The target is an archaeal DUF2958 domain-containing protein, or possibly one domain of it. The site of interest combines loops with neighboring helix and strand residues, and presents both nonpolar and charged side chains.

Target sequence: MSRKFCDLSSKDLALLPALTFDHSCIGQEIIFMHLYNKKGMNWYLAEYGPISKRFFGFFENKTDGLTSGQCRYEEILAWAKKGPDWEPLIDESWRPVAAGEIPILVEYIKLMILQPDLT

The binder is a 115-residue nanobody (VHH), which starts as: QVQLQESGGGLVQPGGSLRLSCAASGSISSYDNMGWYRQPPGKQREWVATINSEDFTMYADSVKGRFAISRDNAKNTVYLQMNDLKPEDTAVYYCNANTEDSSSWGQGTQVTVSS

Predicted starting complex, target first:
Amino acid sequence: MSRKFCDLSSKDLALLPALTFDHSCIGQEIIFMHLYNKKGMNWYLAEYGPISKRFFGFFENKTDGLTSGQCRYEEILAWAKKGPDWEPLIDESWRPVAAGEIPILVEYIKLMILQPDLT
Amino acid sequence: QVQLQESGGGLVQPGGSLRLSCAASGSISSYDNMGWYRQPPGKQREWVATINSEDFTMYADSVKGRFAISRDNAKNTVYLQMNDLKPEDTAVYYCNANTEDSSSWGQGTQVTVSS
């Protein structure tokens, strides 16, 4: 059974690299962590700021599709308040991999490069 | 912004060992984490290992059990001990260091594993 996102320690999160301003090579960003829930939401997390408590990554849901940017730690945590099927879970099988090698992210990343104002 | 300088790369036979060093121009105790990445010929850069300020470590599956990351705060240096090297470990290895809002990279050191 996968661990819940809320069970991660600040020390676990400190293994992710810092938030940056320059994502011109975003396809080379390593996605260190994948979260999911039973409602089809997915979080692909690349960077974390322990002071600001914000991630940078890619976010997917069935309504809005795929987006990218920053997301607060508490925003992810708050999904559990909608019920057990909404609880963000850690993908224990996940292996860190470049964003440009993840099929669902590849097409979105190509659009970001061609149309940078989408970010 | 700290400057990072890798050293210790070279040519080695399969099954051999190398120790990479990453010397920082400032105190490494102020970083949230440091790590190693590599770029194999013709491929995208890939993550290898990370160590944080409390000595927690994380490794890519392809190197787990063969590579060991460590650090020496007194020398402001991070190490990558590479054992049982394989041809697929051939790459330019980069040192990386992170704070809340800063990411620094070295210029890289070449590791070639060839018979």

All structures and effects described here come from computation, and none has been measured in an experiment. Residues are numbered sequentially along each chain, without an antibody numbering scheme. Each variant is made from the best design so far, called the baseline, and compared with it.

The predicted effect of N33W on binding is detrimental. The edit replaces a small amide in the binder's CDR1 with a bulky indole ring. Neither the starting design nor the variant can be placed reliably on the target, so contacts cannot explain the difference.

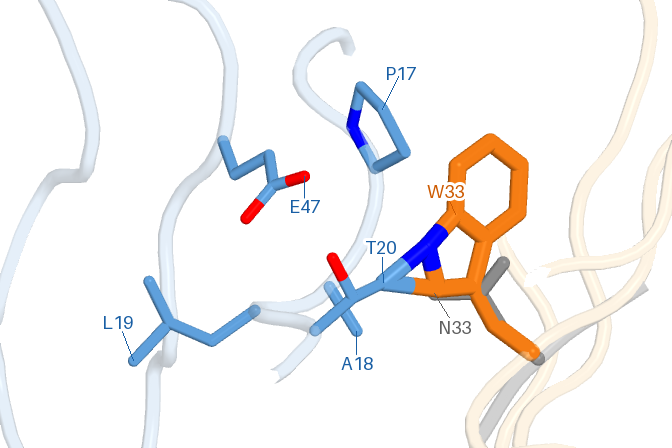
N33W is shown near target Pro17, Ala18, Leu19, Thr20 and Glu47, with the old binder laid onto the new pose, the old side chain gray, the new one orange and target residues blue. Here and below, any dashes link polar atoms that lie close in one sampled model; the text follows the consensus of the predictions, so the two can differ.

The E100M variant is predicted to lose affinity. It exchanges a negative charge in CDR3 for a flexible, nonpolar side chain of similar length. The binder's position remains uncertain, and the starting design stays the baseline.

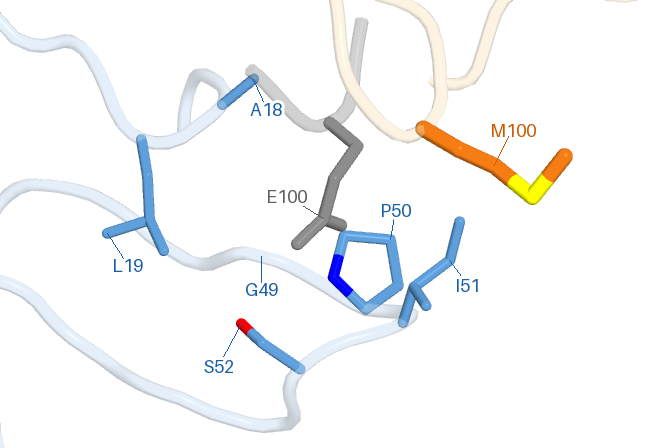
E100M is shown with target Ala18, Leu19 and Gly49 through Ser52.

With N33M, the binder is expected to bind more loosely than the baseline. Methionine, like tryptophan, is larger and less polar than the binder's Asn33. This may mean that the position disfavors nonpolar bulk, though there is no dependable model of the complex to check the idea against.

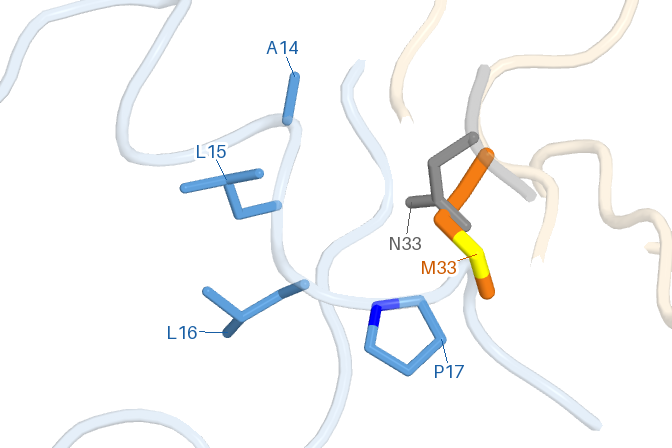
N33M is shown beside target Ala14, Leu15, Leu16 and Pro17.

Against the target, the form carrying N98L and S102L is predicted to perform worse than the baseline. Both edits put leucine in place of a small polar residue in CDR3. The binding arrangement is still unresolved, and their separate effects are unknown.

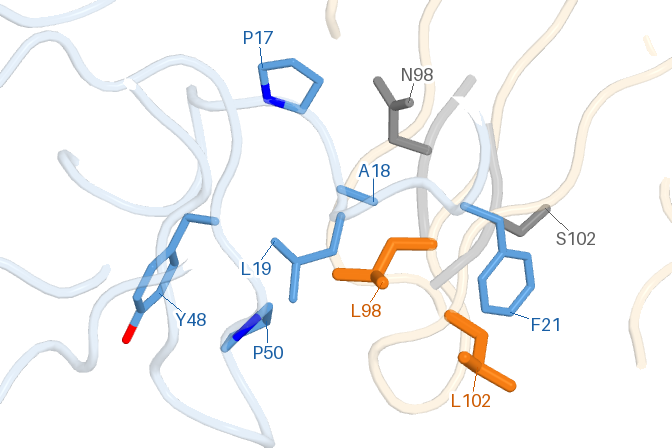
N98L and S102L are shown with target Pro17, Ala18, Leu19, Phe21, Tyr48 and Pro50.

The combined effect of N33S and E100D on binding is computed to be detrimental. Each shortens a side chain while keeping its character, polar in CDR1 and acidic in CDR3. No trustworthy placement emerges, and neither edit is kept.

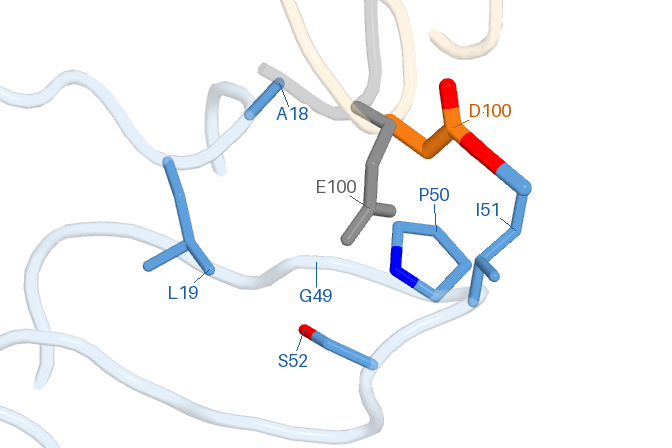
E100D is shown near target Ala18, Leu19 and Gly49 through Ser52.

The F56K variant gains predicted affinity, and the binder now takes up a well-defined position on the target. Its new Lys56, in CDR2, forms a salt bridge with target Asp12 and rests against target Lys11 and Leu15. Lysine plausibly suits this helix because it offers a hydrocarbon stem for packing and a positive tip for the carboxylate, which phenylalanine cannot supply. F56K is carried forward.

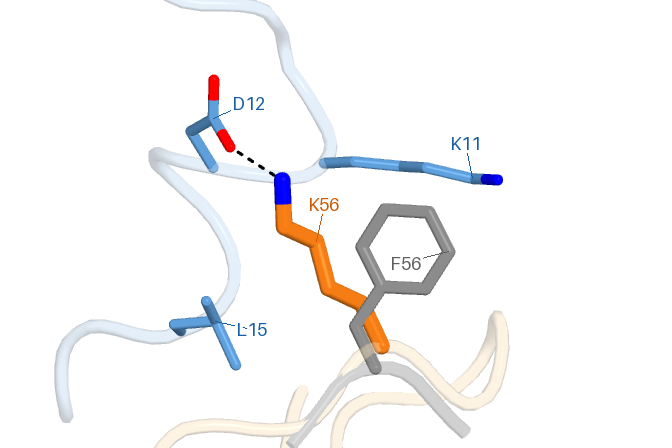
F56K is shown with target Lys11, Asp12 and Leu15.

With N98S and E100D together, binding is expected to be far looser than the baseline's. Before these CDR3 edits, binder Asn98 lies against target Pro17 and Ala18 and hydrogen bonds to the Ala18 backbone. Binder Glu100 pairs backbone to backbone with target Leu19, contacts Gly49 and Ile51, and hydrogen bonds to Ile51 and Ser52. Afterward the complex can no longer be modelled reliably. Shorter side chains may fail to reach these partners, but the loss cannot be assigned to either edit alone.

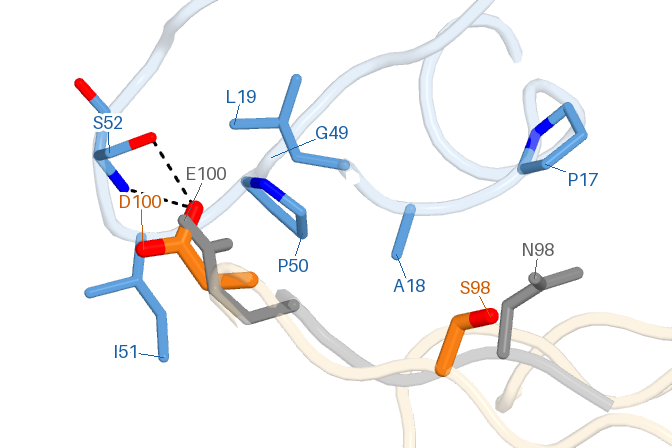
N98S and E100D are shown with target Pro17 through Leu19 and Gly49 through Ser52.

The S103L form is predicted to perform far worse than the baseline. Binder Ser103, in CDR3, only grazes target Thr20, yet with leucine there the binder's placement becomes uncertain. So slight a contact does not explain so large a loss.

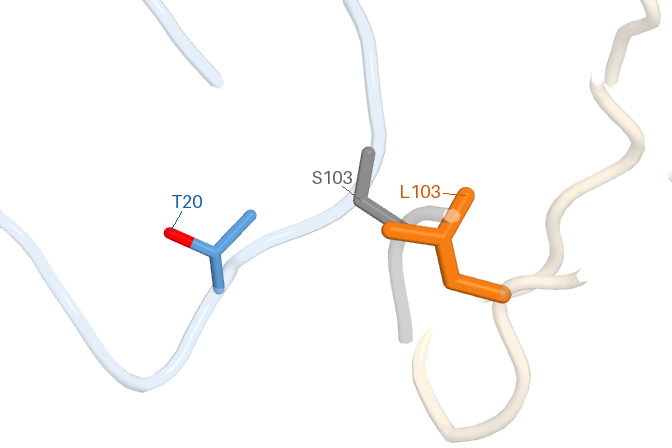
S103L is shown beside target Thr20.

The modelled effect of D32Y on binding is favorable. At this CDR1 position, both the old aspartate and the new tyrosine sit against target Pro50. The partner is unchanged, so the gain may come from the quality of the contact: an aromatic ring generally complements proline better than a carboxylate, which is costly to shield from water. D32Y joins the baseline.

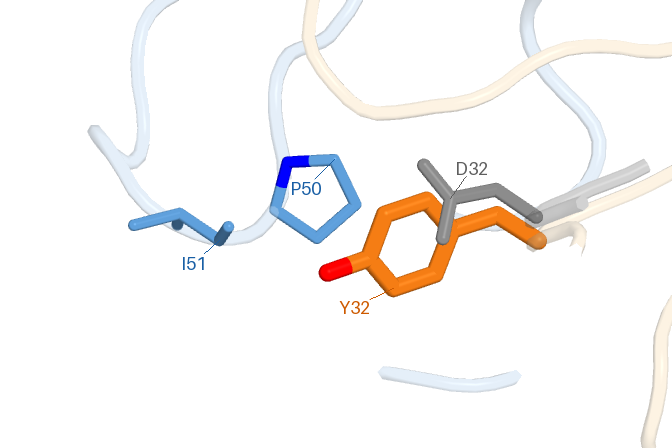
D32Y is shown with target Pro50 and Ile51.

The Y32K variant is computed to lose affinity. Binder Lys32 keeps the contact with target Pro50, reaches Ala14, and hydrogen bonds to the backbone of Leu16, Pro17 and Tyr48. Binder Asn33 also gains a bond to the backbone of target Leu15. A possible reason for the loss is that these additions fail to repay the cost of partly burying a charge and giving up the ring. Tyrosine stays.

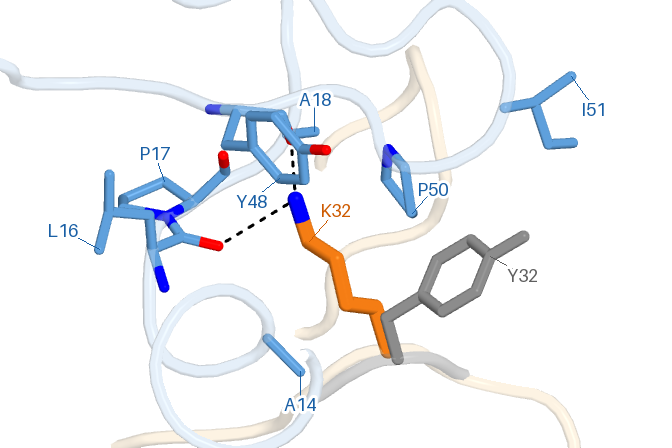
Y32K is shown among target Ala14, Leu16, Pro17, Tyr48 and Pro50.

With N52T and N98S, the binder is expected to bind more tightly than the baseline. In CDR2, Thr52 retains asparagine's packing against target Ala14 and Leu15 but drops its hydrogen bond to the Lys11 backbone. In CDR3, Ser98 still touches and hydrogen bonds to target Ala18, while losing contact with Pro17.

Elsewhere, binder Tyr32 gains contact with target Ala14 and Ala18 and a bond to the Tyr48 backbone, and binder Glu100 loses its backbone pairing with target Leu19. The more compact residues may let the loops settle differently, although neither can be credited alone. Both edits are carried forward, so serine at binder position 98 is acceptable in this setting despite the earlier result alongside E100D.

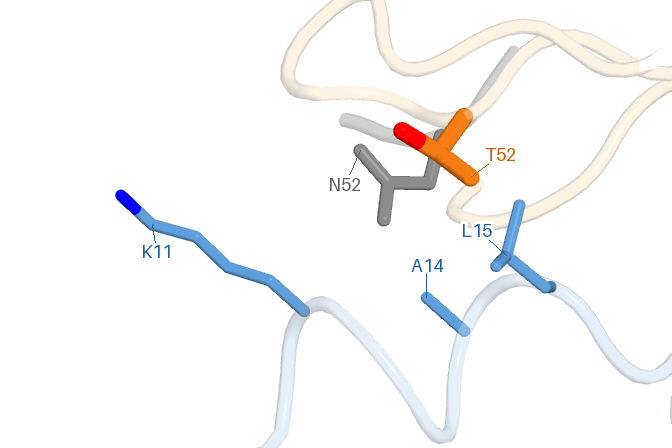
N52T is shown with target Lys11, Ala14 and Leu15.

Against the target, the Y32M form is predicted to perform far worse than the baseline. Binder Tyr32 by now lies against target Ala14, Ala18 and Pro50 and hydrogen bonds to the backbone of Ala18 and Tyr48. With methionine, no reliable arrangement is found. Taken with the aspartate and lysine results, this suggests that the position favors a rigid ring with a polar tip, and that nonpolar character alone is insufficient.

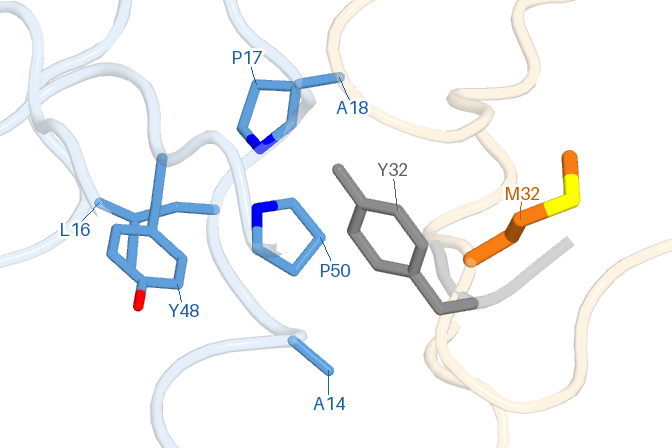
Y32M is shown among target Ala14, Leu16, Pro17, Ala18, Tyr48 and Pro50.

The computed effect of E100G on binding is favorable. In the current baseline, binder Glu100 merely leans on target Ile51, without its earlier hydrogen bonds. Glycine only brushes target Ala18, Pro50 and Ile51, but the neighboring binder Asp101 gains a backbone pairing with target Leu19 and contact with Ser52.

Removing an underused charge and freeing the CDR3 backbone may help that aspartate settle in. The gain comes even though binder Tyr32 loses its packing with target Ala18 and its bond to Tyr48, and binder Lys56 loses contact with target Lys11. E100G enters the baseline.

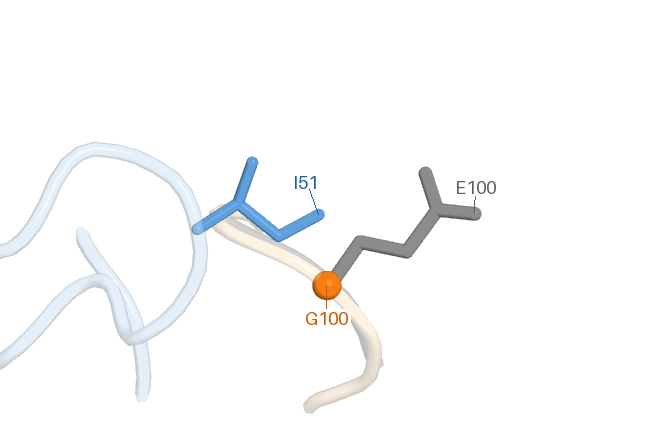
E100G is shown beside target Ile51.

The variant with T52S and S103D loses predicted affinity. Serine at binder position 52 lacks threonine's methyl group and keeps contact with target Ala14 but not Leu15. Binder Asp103, like the serine before it, only skims target Ala18, Leu19 and Thr20. The lost nonpolar contact is a plausible cause, though the added charge may also matter. Neither edit is kept.

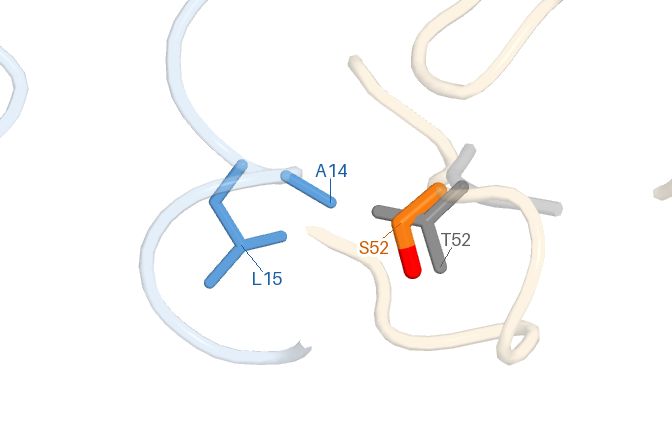
T52S is shown with target Ala14 and Leu15.

With S98I, binding is expected to be far looser than the baseline's. Both residues sit against target Pro17 and Ala18 in this setting, but isoleucine loses serine's hydrogen bond to the Ala18 backbone. A new contact between binder Asn33 and target Ala14 does not compensate. The missing bond or the crowding of a branched side chain against the target loop could be responsible.

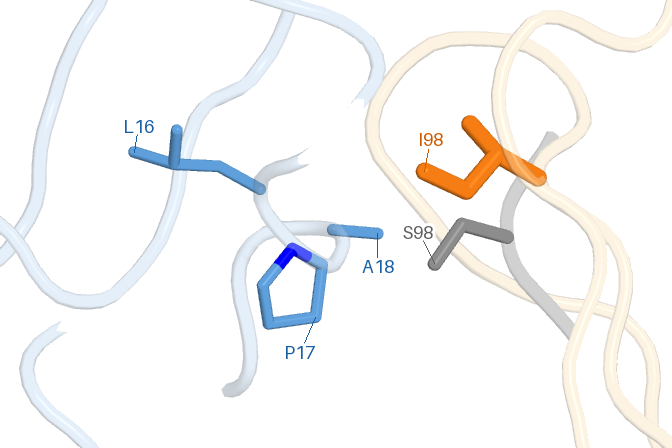
S98I is shown beside target Leu16, Pro17 and Ala18.

The D101E form is modelled as performing worse than the baseline. Binder Asp101, in CDR3, nestles against target Gly49, Ile51 and Ser52, hydrogen bonding to the backbone of Ile51 and Ser52 and to the Ser52 hydroxyl. Glutamate preserves those bonds but loses the backbone pairing with target Leu19 and the packing with Ser52.

Meanwhile, binder Tyr32 regains its packing with target Ala18 and its bond to Tyr48, and binder Tyr37 meets target Ile30. The net loss suggests that the extra methylene keeps position 101 from engaging both target loops at once. Aspartate stays.

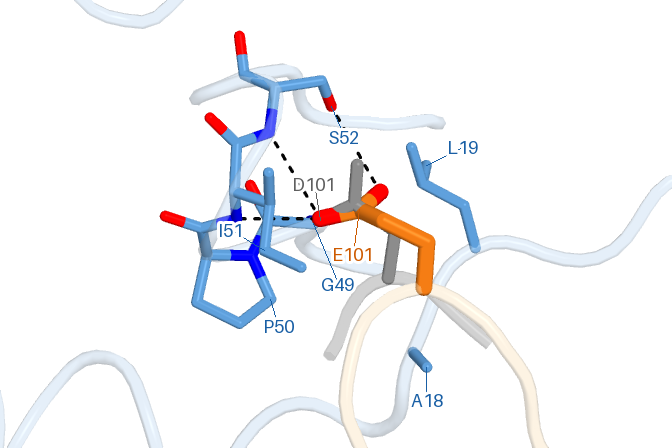
D101E is shown with target Ala18, Leu19 and Gly49 through Ser52.

The predicted effect of S98A on binding is about neutral. Binder Ala98 makes only glancing contact with target Ala18, giving up serine's hydrogen bond and its packing with Pro17 and Ala18. The bond therefore seems dispensable, which makes bulk the likelier explanation for the isoleucine result. The baseline keeps serine.

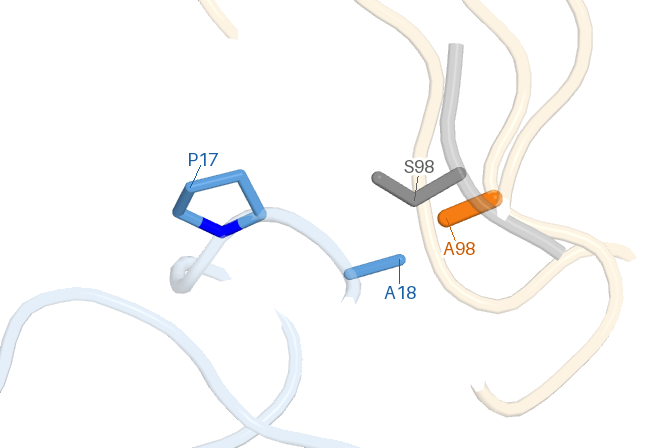
S98A is shown beside target Pro17 and Ala18.

The D101W variant suffers a large loss of predicted affinity. The hydrogen bonds from binder Asp101 to target Leu19, Ile51 and Ser52 give way to a complex too uncertain to interpret. Tryptophan has no carboxylate to accept bonds from the target loop, and it is probably too large for a place where even glutamate fares worse.

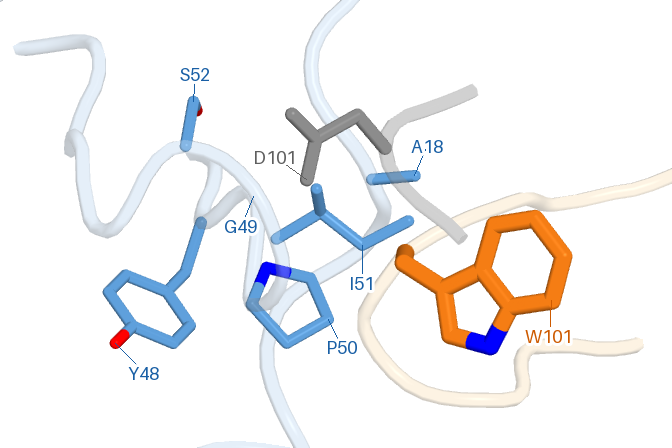
D101W is shown with target Ala18 and Tyr48 through Ser52.

With S103R, binding is expected to be about on par with the baseline. Where binder Ser103 lightly touches target Ala18, Leu19 and Thr20, arginine lies along Pro17 and Ala18, bonds to the Ala18 backbone and forms a salt bridge with target Glu47. The cost of ordering and desolvating a long, charged side chain may offset these contacts. The baseline is unchanged.

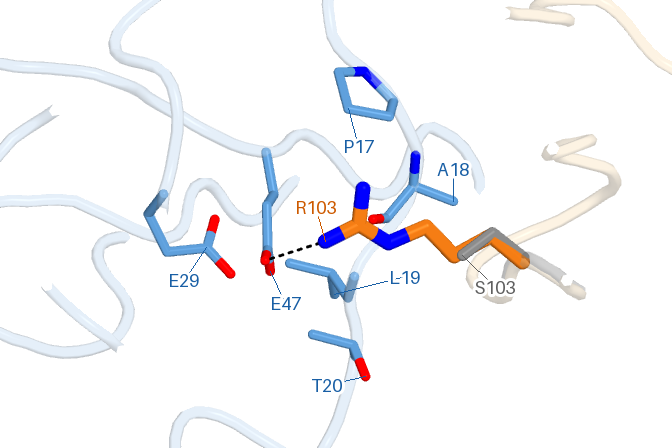
S103R is shown with target Pro17 through Thr20, Glu29 and Glu47.

The best design overall carries D32Y, N52T, F56K, N98S and E100G. It is predicted to bind far better than the starting design, and its interface is modelled with confidence.

Final sequence: QVQLQESGGGLVQPGGSLRLSCAASGSISSYYNMGWYRQPPGKQREWVATITSEDKTMYADSVKGRFAISRDNAKNTVYLQMNDLKPEDTAVYYCNASTGDSSSWGQGTQVTVSS

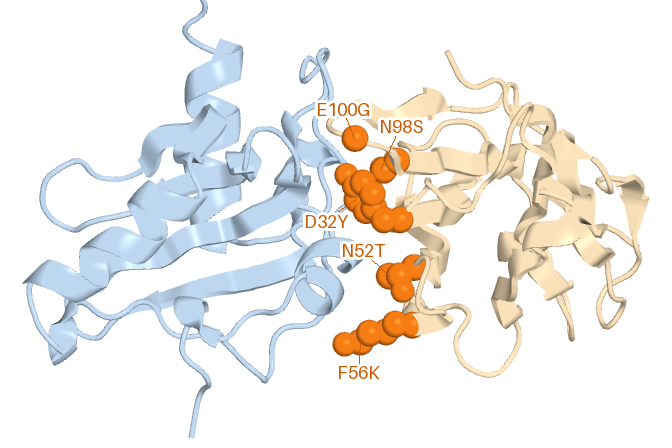
The whole final complex is shown with the target pale blue, the binder pale orange and the side chains that differ from the start as orange spheres.

Along the target helix, the predictions favor lysine at binder position 56, pairing with target Asp12 and touching Leu15. They also support threonine at binder position 52, against target Ala14 and Leu15, although that position is only ever edited alongside another. In CDR1 they favor Tyr32, against target Ala14 and Pro50, and the small, polar Asn33, which bonds to the backbone of target Ala14 and Leu15.

In CDR3, the preference is for a small residue such as serine or alanine at 98, glycine at 100 and aspartate at 101. That aspartate appears to have the length and chemistry needed to link target Leu19 with the loop around Ile51 and Ser52.

Unedited residues complete the modelled interface, though their preferences are untested. In CDR2, Glu54 meets target Lys11, and Met58 meets target Leu15 and Phe32. In the binder's framework, Gln44 touches target Gln28, Trp47 covers target Ile30, Phe32 and Pro96, and Asp61 forms a salt bridge with target Arg95.

The predictions argue against large nonpolar side chains at binder positions 33 and 98, lysine or methionine at 32, larger replacements for Asp101, and leucine at 103. Added contacts alone do not ensure a predicted gain, and the fit of each side chain's size and chemistry to the target's loops appears to matter more.